Ranking nanobody variants against an Xcc1710-like protein

The target was an Xcc1710-like domain-containing protein from a Gammaproteobacteria bacterium: MKETYNSLIESVGSGKIQYQGKWYEESLIIGIDKIIYPWKHPGVADLEVSDFESAFEGNTEVILLGTGRKQVFPDTHLVTKILKRGVGIEVMDSKSACRTFNLLVSEYRRPLAMLMLE

The starting binder was a nanobody (VHH): QVQLVESGGGLVQPGGSLRLSCAASGRNLRYFSTNWVRQPPGKGLEWVSGISDVLGTKTYADSVEGRFTIIRDNDKKMVYLQMTSLKTEDTAVYYCAKGAIAPGFVAIAYEGQGTQVTVSS

In silico complex, binder last:
């Protein structure tokens, strides 16, 4: 049967990204089959498991948590809780998360990019 | 049910080498990083090395950098720890663990029962 085309993040720059022909200037979540925009989140230190429910409600294999201009690690116990839900998680700056999203999509994997912009 | 099985431990002289193996069975944990942690006699757990799934980034504790190499074989679905220039301080039970890693950050969700490494003259 016809497969759904997997879109790539087309541009990243200056606190915005382009995806599927549209520009996004606030934090967002991009999955294979969904976009959550805007994504309202606390700072990285205040993230809770409930902030990741969109990853648990679908077929997400790995979360790419893009923490903005630079990598900022969340609490270790939070990450362990997410892992116990059966979903991988990688933390990186948001530009790296976009590039990694495109790589994983090109490998026919199921990433969820959770992107903090600025 | 998730099982992690370590193998390859043993007794070796200082300066010697060993290669530890980690196999995972049960639920697919491919998307988790694979880590080696160790417990020296009478001490707590100490993280040794890890390899992330997504980028294949290898990281090492300062105490083993340059001597240990983590290796992932996707075809065999195995992760190895190649240990060289072993010291008596490397004596420990070594555990394979699944989690998430980055430089300066390690979160562990699952670990195995361990394999003993003894470095003694």
């Amino acid at each position: 049967m016809k497969e759904t085309y997997n879109s790539l993040i087309e541009s990243v720059g200056s606190g915005k990204i382009q995806y599927q022909g549209k520009w996004y200037e606030e934090s967002l979540i991009i999955g294979i089959d969904k976009i959550i925009y805007p994504w309202k989140h606390p700072g990285v230190a205040d993230l809770e498991v409930s902030d990741f429910e969109s990853a648990f409600e679908g077929n997400t294999e790995v979360i790419l948590l893009g923490t903005g201009r630079k990598q900022v690690f969340p609490d270790t116990h939070l990450v362990t809780k997410i892992l116990k839900r059966g979903v991988g998680i990688e933390v990186m700056d948001s530009k790296s998360a976009c590039r990694t999203f495109n790589l994983l999509v090109s490998e026919y994997r199921r990433p969820l990019a959770m992107l903090m912009l600025e | 049910q998730v099982q992690l099985v370590e193998s390859g431990g043993g007794l070796v002289q200082p300066g010697g080498s060993l290669r530890l193996s980690c196999a995972a069975s049960g639920r697919n944990l491919r998307y988790f990083s694979t880590n080696w942690v160790r417990q020296p006699p009478g001490k707590g757990l100490e993280w040794v090395s890890g390899i992330s799934d997504v980028l294949g980034t290898k990281t090492y504790a300062d105490s083993v950098e340059g001597r240990f190499t983590i290796i992932r074989d996707n075809d065999k679905k195995m992760v190895y720890l190649q240990m060289t220039s072993l010291k008596t301080e490397d004596t420990a039970v070594y555990y394979c663990a699944k989690g998430a890693i980055a430089p300066g950050f390690v979160a562990i969700a699952y670990e195995g029962q361990g394999t003993q490494v003894t470095v003694s003259s």

Numbering runs sequentially along each chain, without an antibody scheme. All structures and binding outcomes here are computational estimates, and none was measured.

The target site combined a helix bearing Thr76, Val79, Thr80, Leu83 and Lys84 with nearby Phe73 and a stretch running from Gly86 into a strand at Glu90. The target's Val62, Thr100 and Leu104 offered further nonpolar surface, alongside the charged loop residues Glu61 and Arg109. Each trial mutated the best nanobody so far, called the template, and was compared with it.

Trial 1 made Phe105→Tyr + Tyr110→Leu. Phe105 had rested against the target's Phe73, Thr76 and Val79, while Tyr110 grazed its Leu83 and Lys84. The variant was predicted to bind worse. It had no reliable modelled pose, and the effects of the two mutations could not be separated.

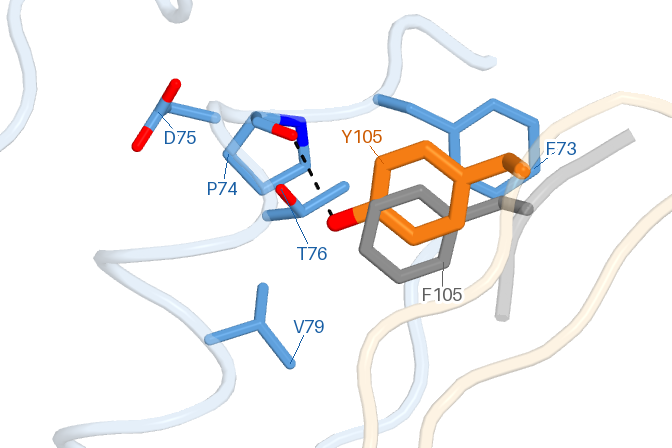
Phe105→Tyr near target Phe73, Thr76 and Val79, with the old side chain gray, the new one orange and target residues blue. The close-ups each come from a single predicted structure, whose polar contacts are dashed; a bond that most other predictions lack is treated as absent in the text.

Trial 2 tested Tyr110→His alone, at the position that lightly touched target Leu83 and Lys84. Predicted binding was far worse, and the nanobody could not be placed with confidence. Such faint contacts do not explain so large a loss, although tyrosine may have supported the nanobody's own loop.

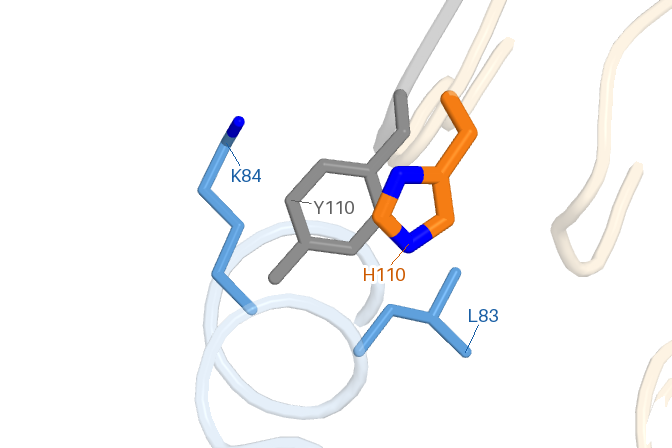
Tyr110→His beside target Leu83 and Lys84.

In trial 3, Asp53→Arg replaced a residue that formed a salt bridge with target Arg109. This variant was predicted to bind far worse. No dependable pose emerged, but a long, positive side chain would plausibly crowd the site and repel the target's arginine.

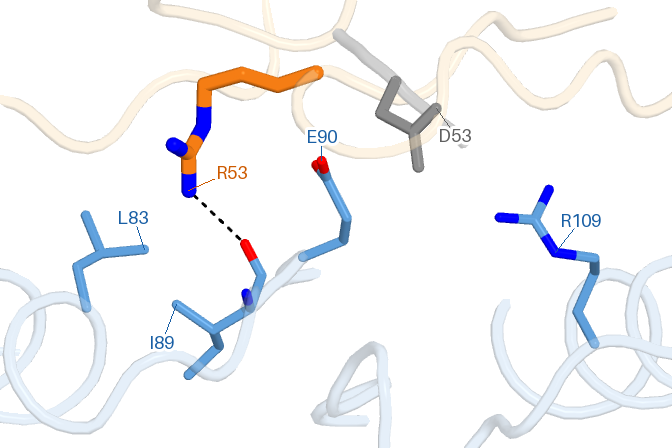
Asp53→Arg with target Leu83, Ile89, Glu90 and Arg109.

Trial 4 introduced Tyr31→His. The tyrosine had hydrogen-bonded to target Glu61 and lain against both Glu61 and Arg109. The variant was predicted to bind better and became the template. Histidine still touched Glu61 but directed its hydrogen bond to Arg109, and the nanobody's Val54 gained a backbone hydrogen bond to target Glu90. The smaller ring may have let the neighbouring loop settle differently.

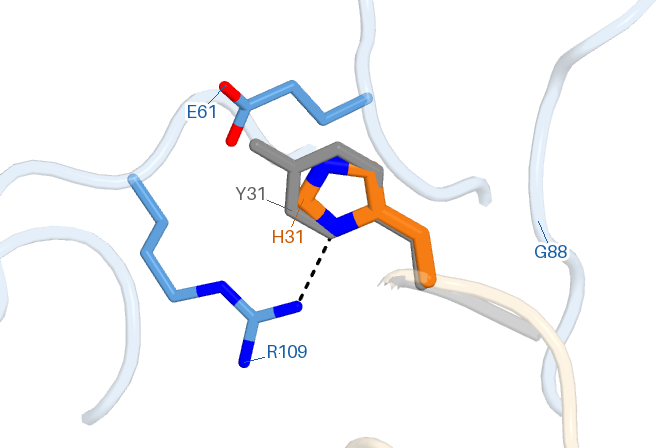
Tyr31→His with target Glu61, Gly88 and Arg109.

Trial 5 combined His31→Phe + Phe105→Gln, changing the residue beside target Glu61 and Arg109 and the one against target Phe73, Thr76 and Val79. Predicted binding was better, and both mutations were carried forward. Phe31 lay against the target's Glu61, Val62 and Arg109, while Gln105 kept only Phe73.

Elsewhere, nanobody Arg30 met target Arg109, Ala107 reached target Thr76, and Ile108 formed a backbone hydrogen bond to target Thr80. The nanobody's Asp53 salt bridge and Val54 backbone bond disappeared. This suggested a shift in how the binder sat, though this trial alone could credit neither mutation.

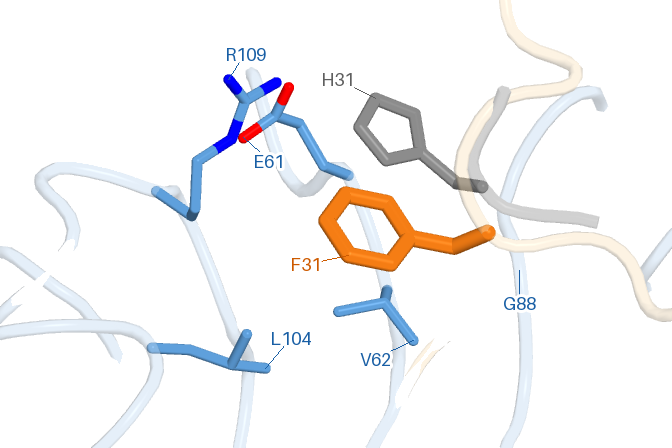
His31→Phe among target Glu61, Val62, Leu104 and Arg109.

Trial 6 made Ala109→Ser in the nanobody, where alanine touched target Leu83 and formed a backbone hydrogen bond to target Lys84. The result was far worse predicted binding, with no trustworthy pose. A hydroxyl pressed against leucine may have had to shed water without finding a new partner.

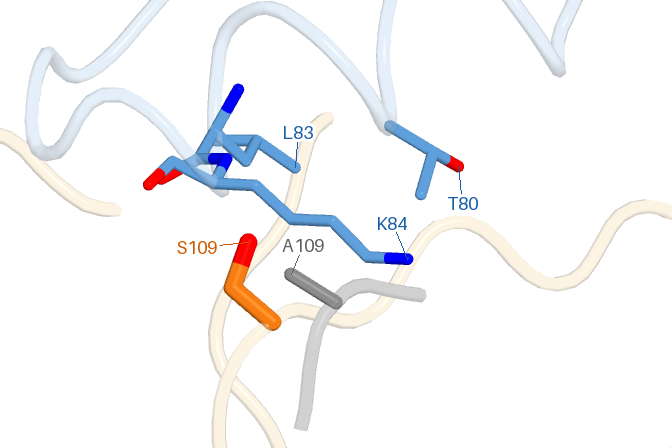
Ala109→Ser beside target Thr80, Leu83 and Lys84.

In trial 7, Gln105→Leu changed a side chain resting on target Phe73. The variant was predicted to bind far worse. Leucine still touched Phe73, but the nanobody lost its Ile108 backbone bond, along with the contacts of Arg30 with target Arg109 and Tyr110 with target Lys84. A branched, nonpolar residue here apparently disturbed the wider fit.

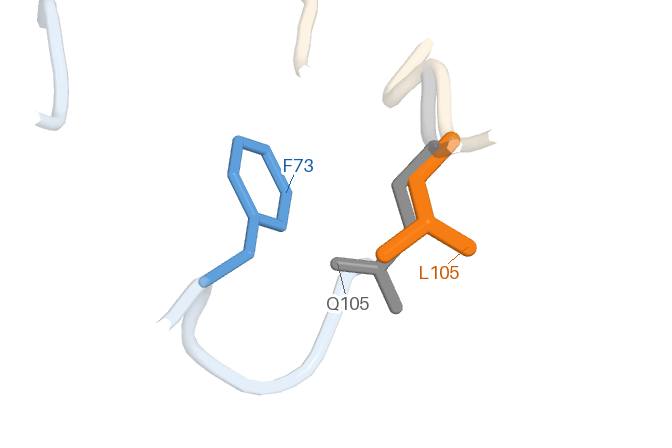
Gln105→Leu next to target Phe73.

Trial 8 paired Val54→Ile + Ala109→Val. Val54 had contacted the target's Glu90 and Leu104, and Ala109 its Leu83 and Lys84. Binding was predicted to be far worse, and the pose was uncertain. Both mutations added bulk, so on this evidence either could have caused crowding.

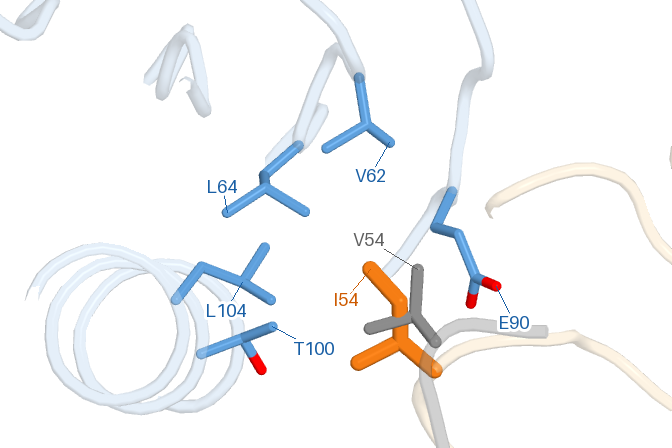
Val54→Ile among target Val62, Leu64, Glu90, Thr100 and Leu104.

Trial 9, Gln105→Phe, put the starting residue back beside target Phe73. It was predicted to bind far worse. The ring regained target Thr76 and Val79, but nanobody Ala107 left Thr76, the Ile108 backbone bond vanished, and Arg30 no longer rested on target Arg109. This isolated the value of glutamine, which probably allowed the rest of the loop to lie well along the helix. More contact at one position can cost contact elsewhere.

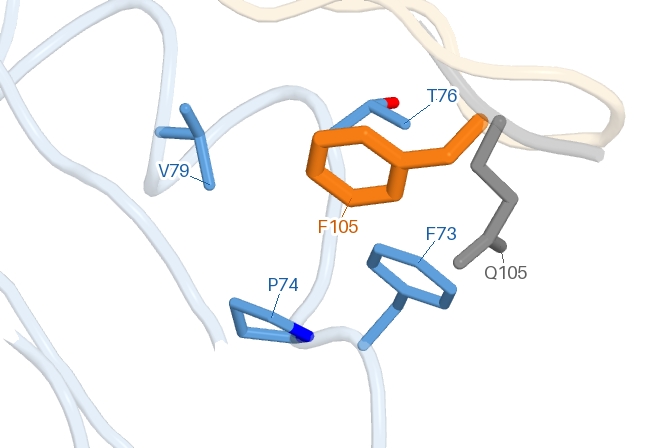
Gln105→Phe with target Phe73, Pro74, Thr76 and Val79.

Trial 10 made Arg30→Tyr + Phe32→Leu. Arg30 had lain against the similarly charged target Arg109, and Phe32 had covered target Leu83, Gly86, Val87 and Gly88. The pair gave far worse predicted binding and no convincing pose. A flat ring suits the exposed backbone around glycines, so losing Phe32 was a plausible cause, but neither mutation was tested alone.

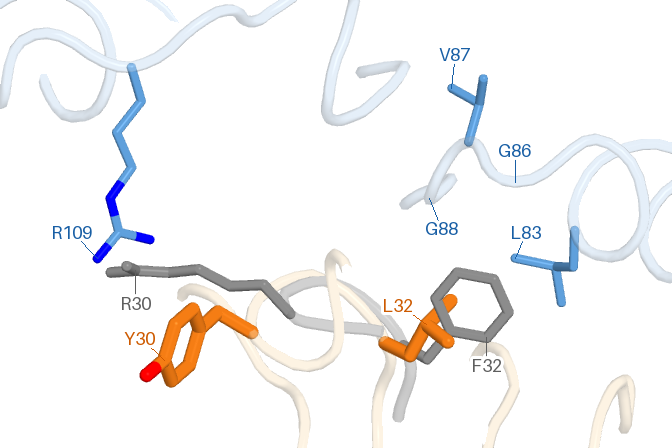
Phe32→Leu + Arg30→Tyr with target Leu83, Gly86, Val87, Gly88 and Arg109.

In trial 11, Phe31→Trp enlarged the ring that touched target Glu61, Val62 and Arg109. The variant was predicted to bind worse. Tryptophan kept those partners, while nanobody Arg30 lost its packing against Arg109. The extra bulk seemed to disturb a neighbour without adding anything useful.

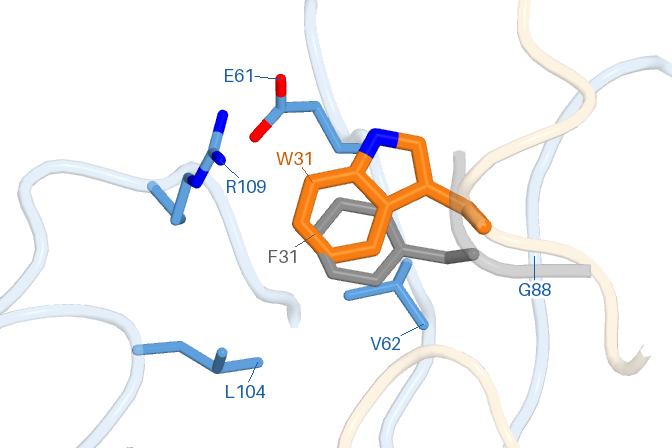
Phe31→Trp among target Glu61, Val62, Leu104 and Arg109.

Trial 12 combined Ile101→Gly + Ile108→Leu. Ile101 had only brushed target Phe73, and Ile108 supplied the backbone bond to target Thr80. Predicted binding was far worse. Both interactions persisted, and nanobody Ala100 even reached target Ile89, so the contacts did not explain the result. Glycine may have made the loop too flexible, though the leucine could also have been responsible.

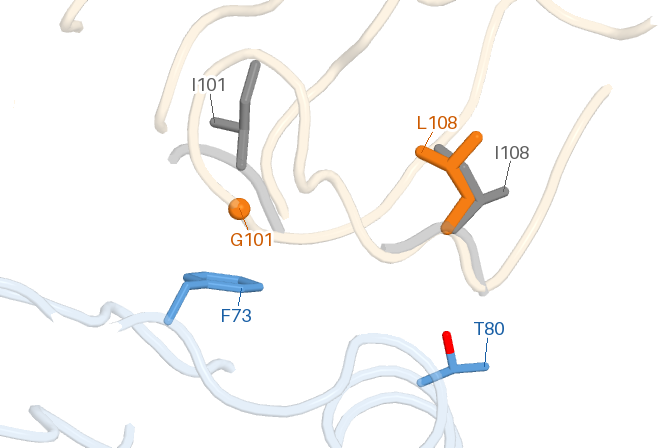
Ile108→Leu + Ile101→Gly near target Phe73 and Thr80.

Trial 13 tested Phe31→Pro + Leu55→Lys. Phe31 had lain against the target's Glu61, Val62 and Arg109, while Leu55 skimmed its Thr100. The variant was predicted to bind far worse and could not be positioned reliably. Proline removes the aromatic surface and constrains the backbone, and lysine adds a charge, so either might have hurt.

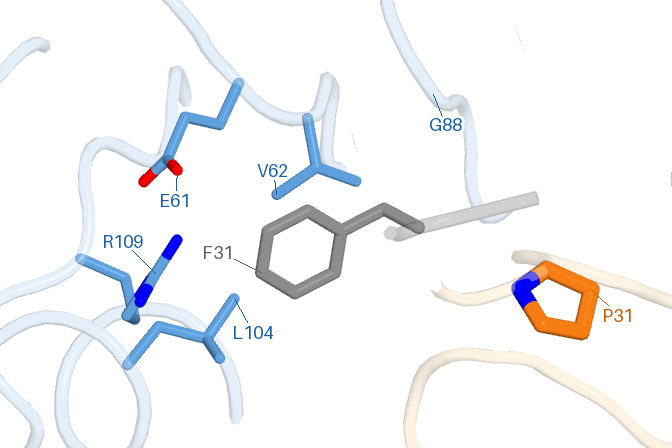
Phe31→Pro, laid onto the template's pose, with target Glu61, Val62, Leu104 and Arg109.

Trial 14 made Val54→Ile by itself, at the position contacting target Glu90 and Leu104. It was predicted to bind better and became the template. Isoleucine kept both partners and reached target Thr100, its extra carbon probably filling spare room. Because trial 8 had used the same template, the loss there now pointed to Ala109→Val.

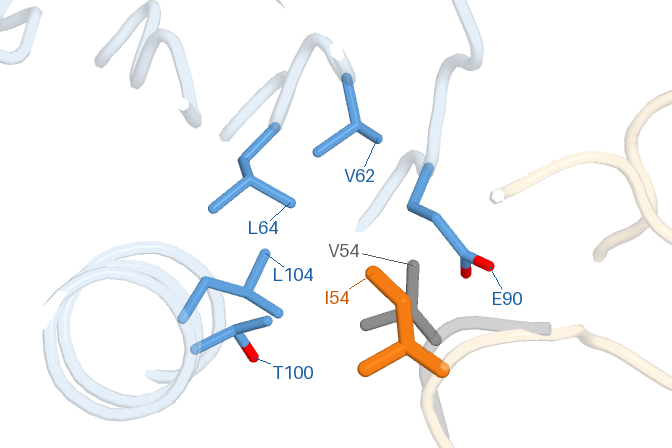
Val54→Ile with target Val62, Leu64, Glu90, Thr100 and Leu104.

In trial 15, Phe31→Tyr added a hydroxyl to a ring that by now touched target Leu104 as well as Glu61, Val62 and Arg109. Predicted binding was worse. Tyrosine hydrogen-bonded to Glu61, and nanobody Ile54 reached Val62, but the ring lost Leu104. The new bond may not have repaid the lost packing and the cost of taking polar groups out of water.

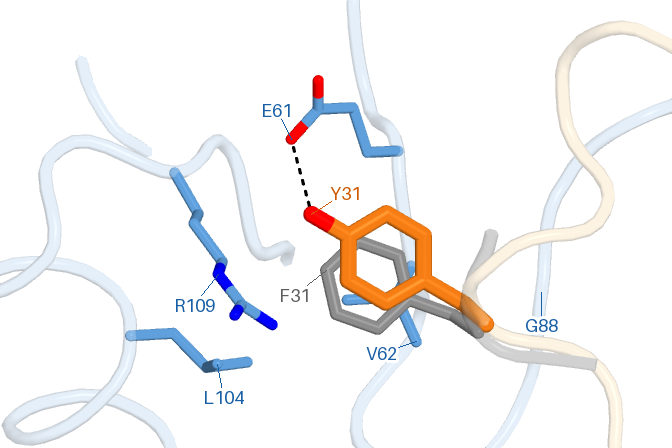
Phe31→Tyr among target Glu61, Val62, Leu104 and Arg109.

Trial 16 introduced Asn28→Asp, where asparagine made glancing contact with target Gly86. This variant was predicted to bind worse. Aspartate found no consistent partner, although nanobody Arg30 gained a salt bridge to target Glu61. An added negative charge may have been unwelcome near that same glutamate.

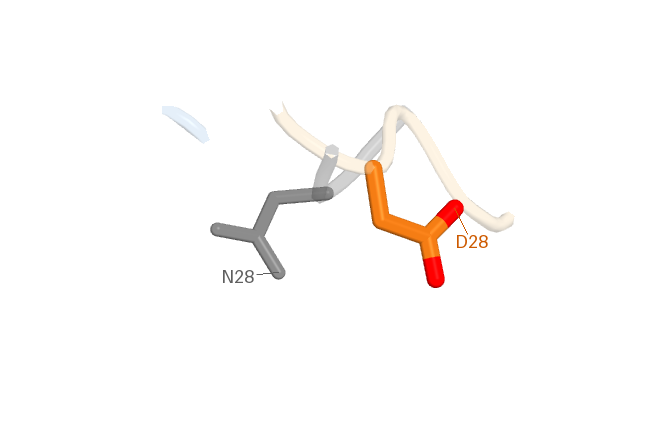
Asn28→Asp, with no target residue close enough to be drawn.

Trial 17 made Ile108→Thr at the residue with the backbone bond to target Thr80. Predicted binding was about the same, so the template stayed. Threonine only grazed Thr80, and nanobody Ala109 lost its backbone bond to target Lys84. Meanwhile, nanobody Ser52 gained a hydrogen bond to target Glu90, and Gln105 moved from target Phe73 to Thr76. The gains and losses appeared to cancel.

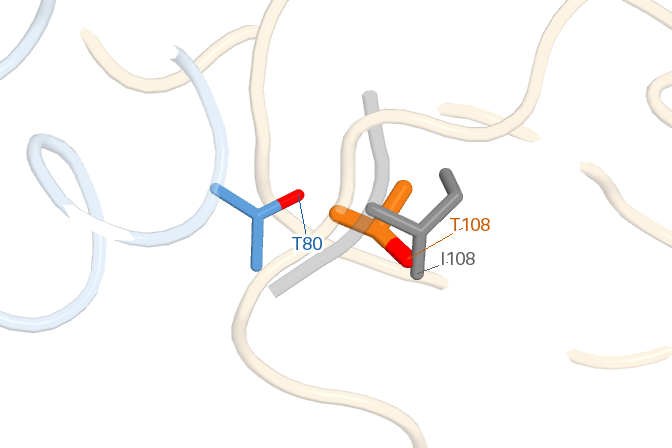
Ile108→Thr beside target Thr80.

Trial 18 tested Asp53→Ala. The aspartate, without its salt bridge since trial 5, now lay just within reach of target Glu90. The variant was predicted to bind far better and became the template. Ala53 formed a backbone hydrogen bond to Glu90, and nanobody Asn28 gained a hydrogen bond to the backbone of target Glu61. Removing the acid probably relieved repulsion from Glu90, while the small side chain, unlike arginine, let the loop approach the strand.

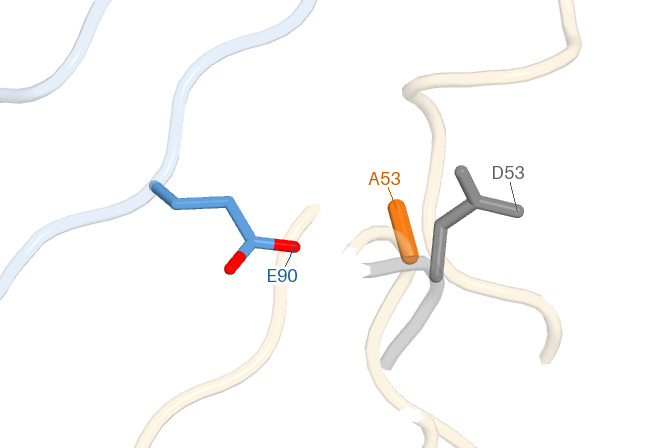
Asp53→Ala next to target Glu90.

In trial 19, Pro103→Leu changed a residue in marginal contact with target Gln71. Predicted binding was essentially unchanged, and the mutation was not kept. Leucine touched Gln71 just as lightly, although nanobody Ile54 lost a backbone bond to target Glu90. This side chain probably lay too near the edge to matter much.

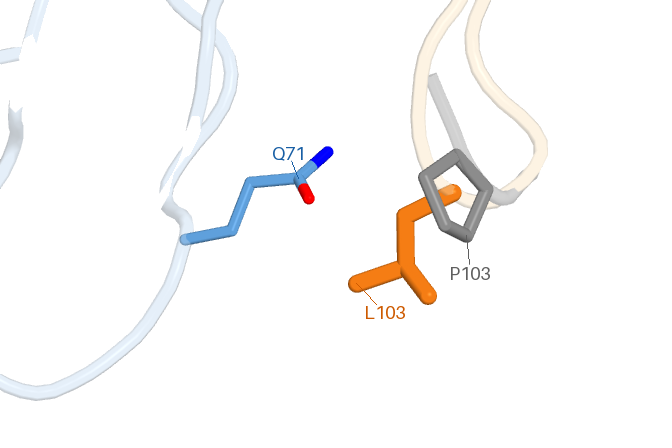
Pro103→Leu near target Gln71.

The best design of the series came from trial 18. It carried Tyr31→Phe + Asp53→Ala + Val54→Ile + Phe105→Gln, had a confidently modelled interface, and was predicted to bind far better than the start.

Its sequence was: QVQLVESGGGLVQPGGSLRLSCAASGRNLRFFSTNWVRQPPGKGLEWVSGISAILGTKTYADSVEGRFTIIRDNDKKMVYLQMTSLKTEDTAVYYCAKGAIAPGQVAIAYEGQGTQVTVSS

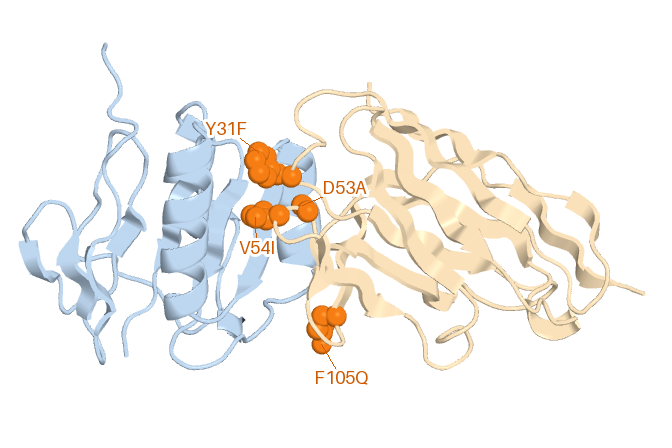
The final complex, with the target pale blue, the nanobody pale orange and the side chains that differ from the start as orange spheres.

Against this target, the predictions favored nonpolar side chains of the right size together with backbone hydrogen bonds. Nanobody position 31 did best with phenylalanine against target Glu61, Val62, Leu104 and Arg109, ahead of tyrosine or tryptophan. Small, neutral Ala53 and the larger Ile54 both made backbone bonds to target Glu90, with the isoleucine also covering target Thr100 and Leu104. The best design kept Phe32 over the target's Leu83 and Gly86 to Gly88, and neutral Asn28 bonded to the backbone of target Glu61 and Gly86.

Along the target helix from Thr76 to Lys84, the predictions favored glutamine at nanobody position 105, with Ala107 lying against the helix, the backbone of Ile108 bonded to target Thr80, a small alanine at 109 and tyrosine retained at 110. They tolerated leucine at 103 and threonine at 108. They disfavored aspartate or arginine at 53, aspartate at 28, leucine or phenylalanine at 105, histidine at 110, and serine or, by inference, valine at 109.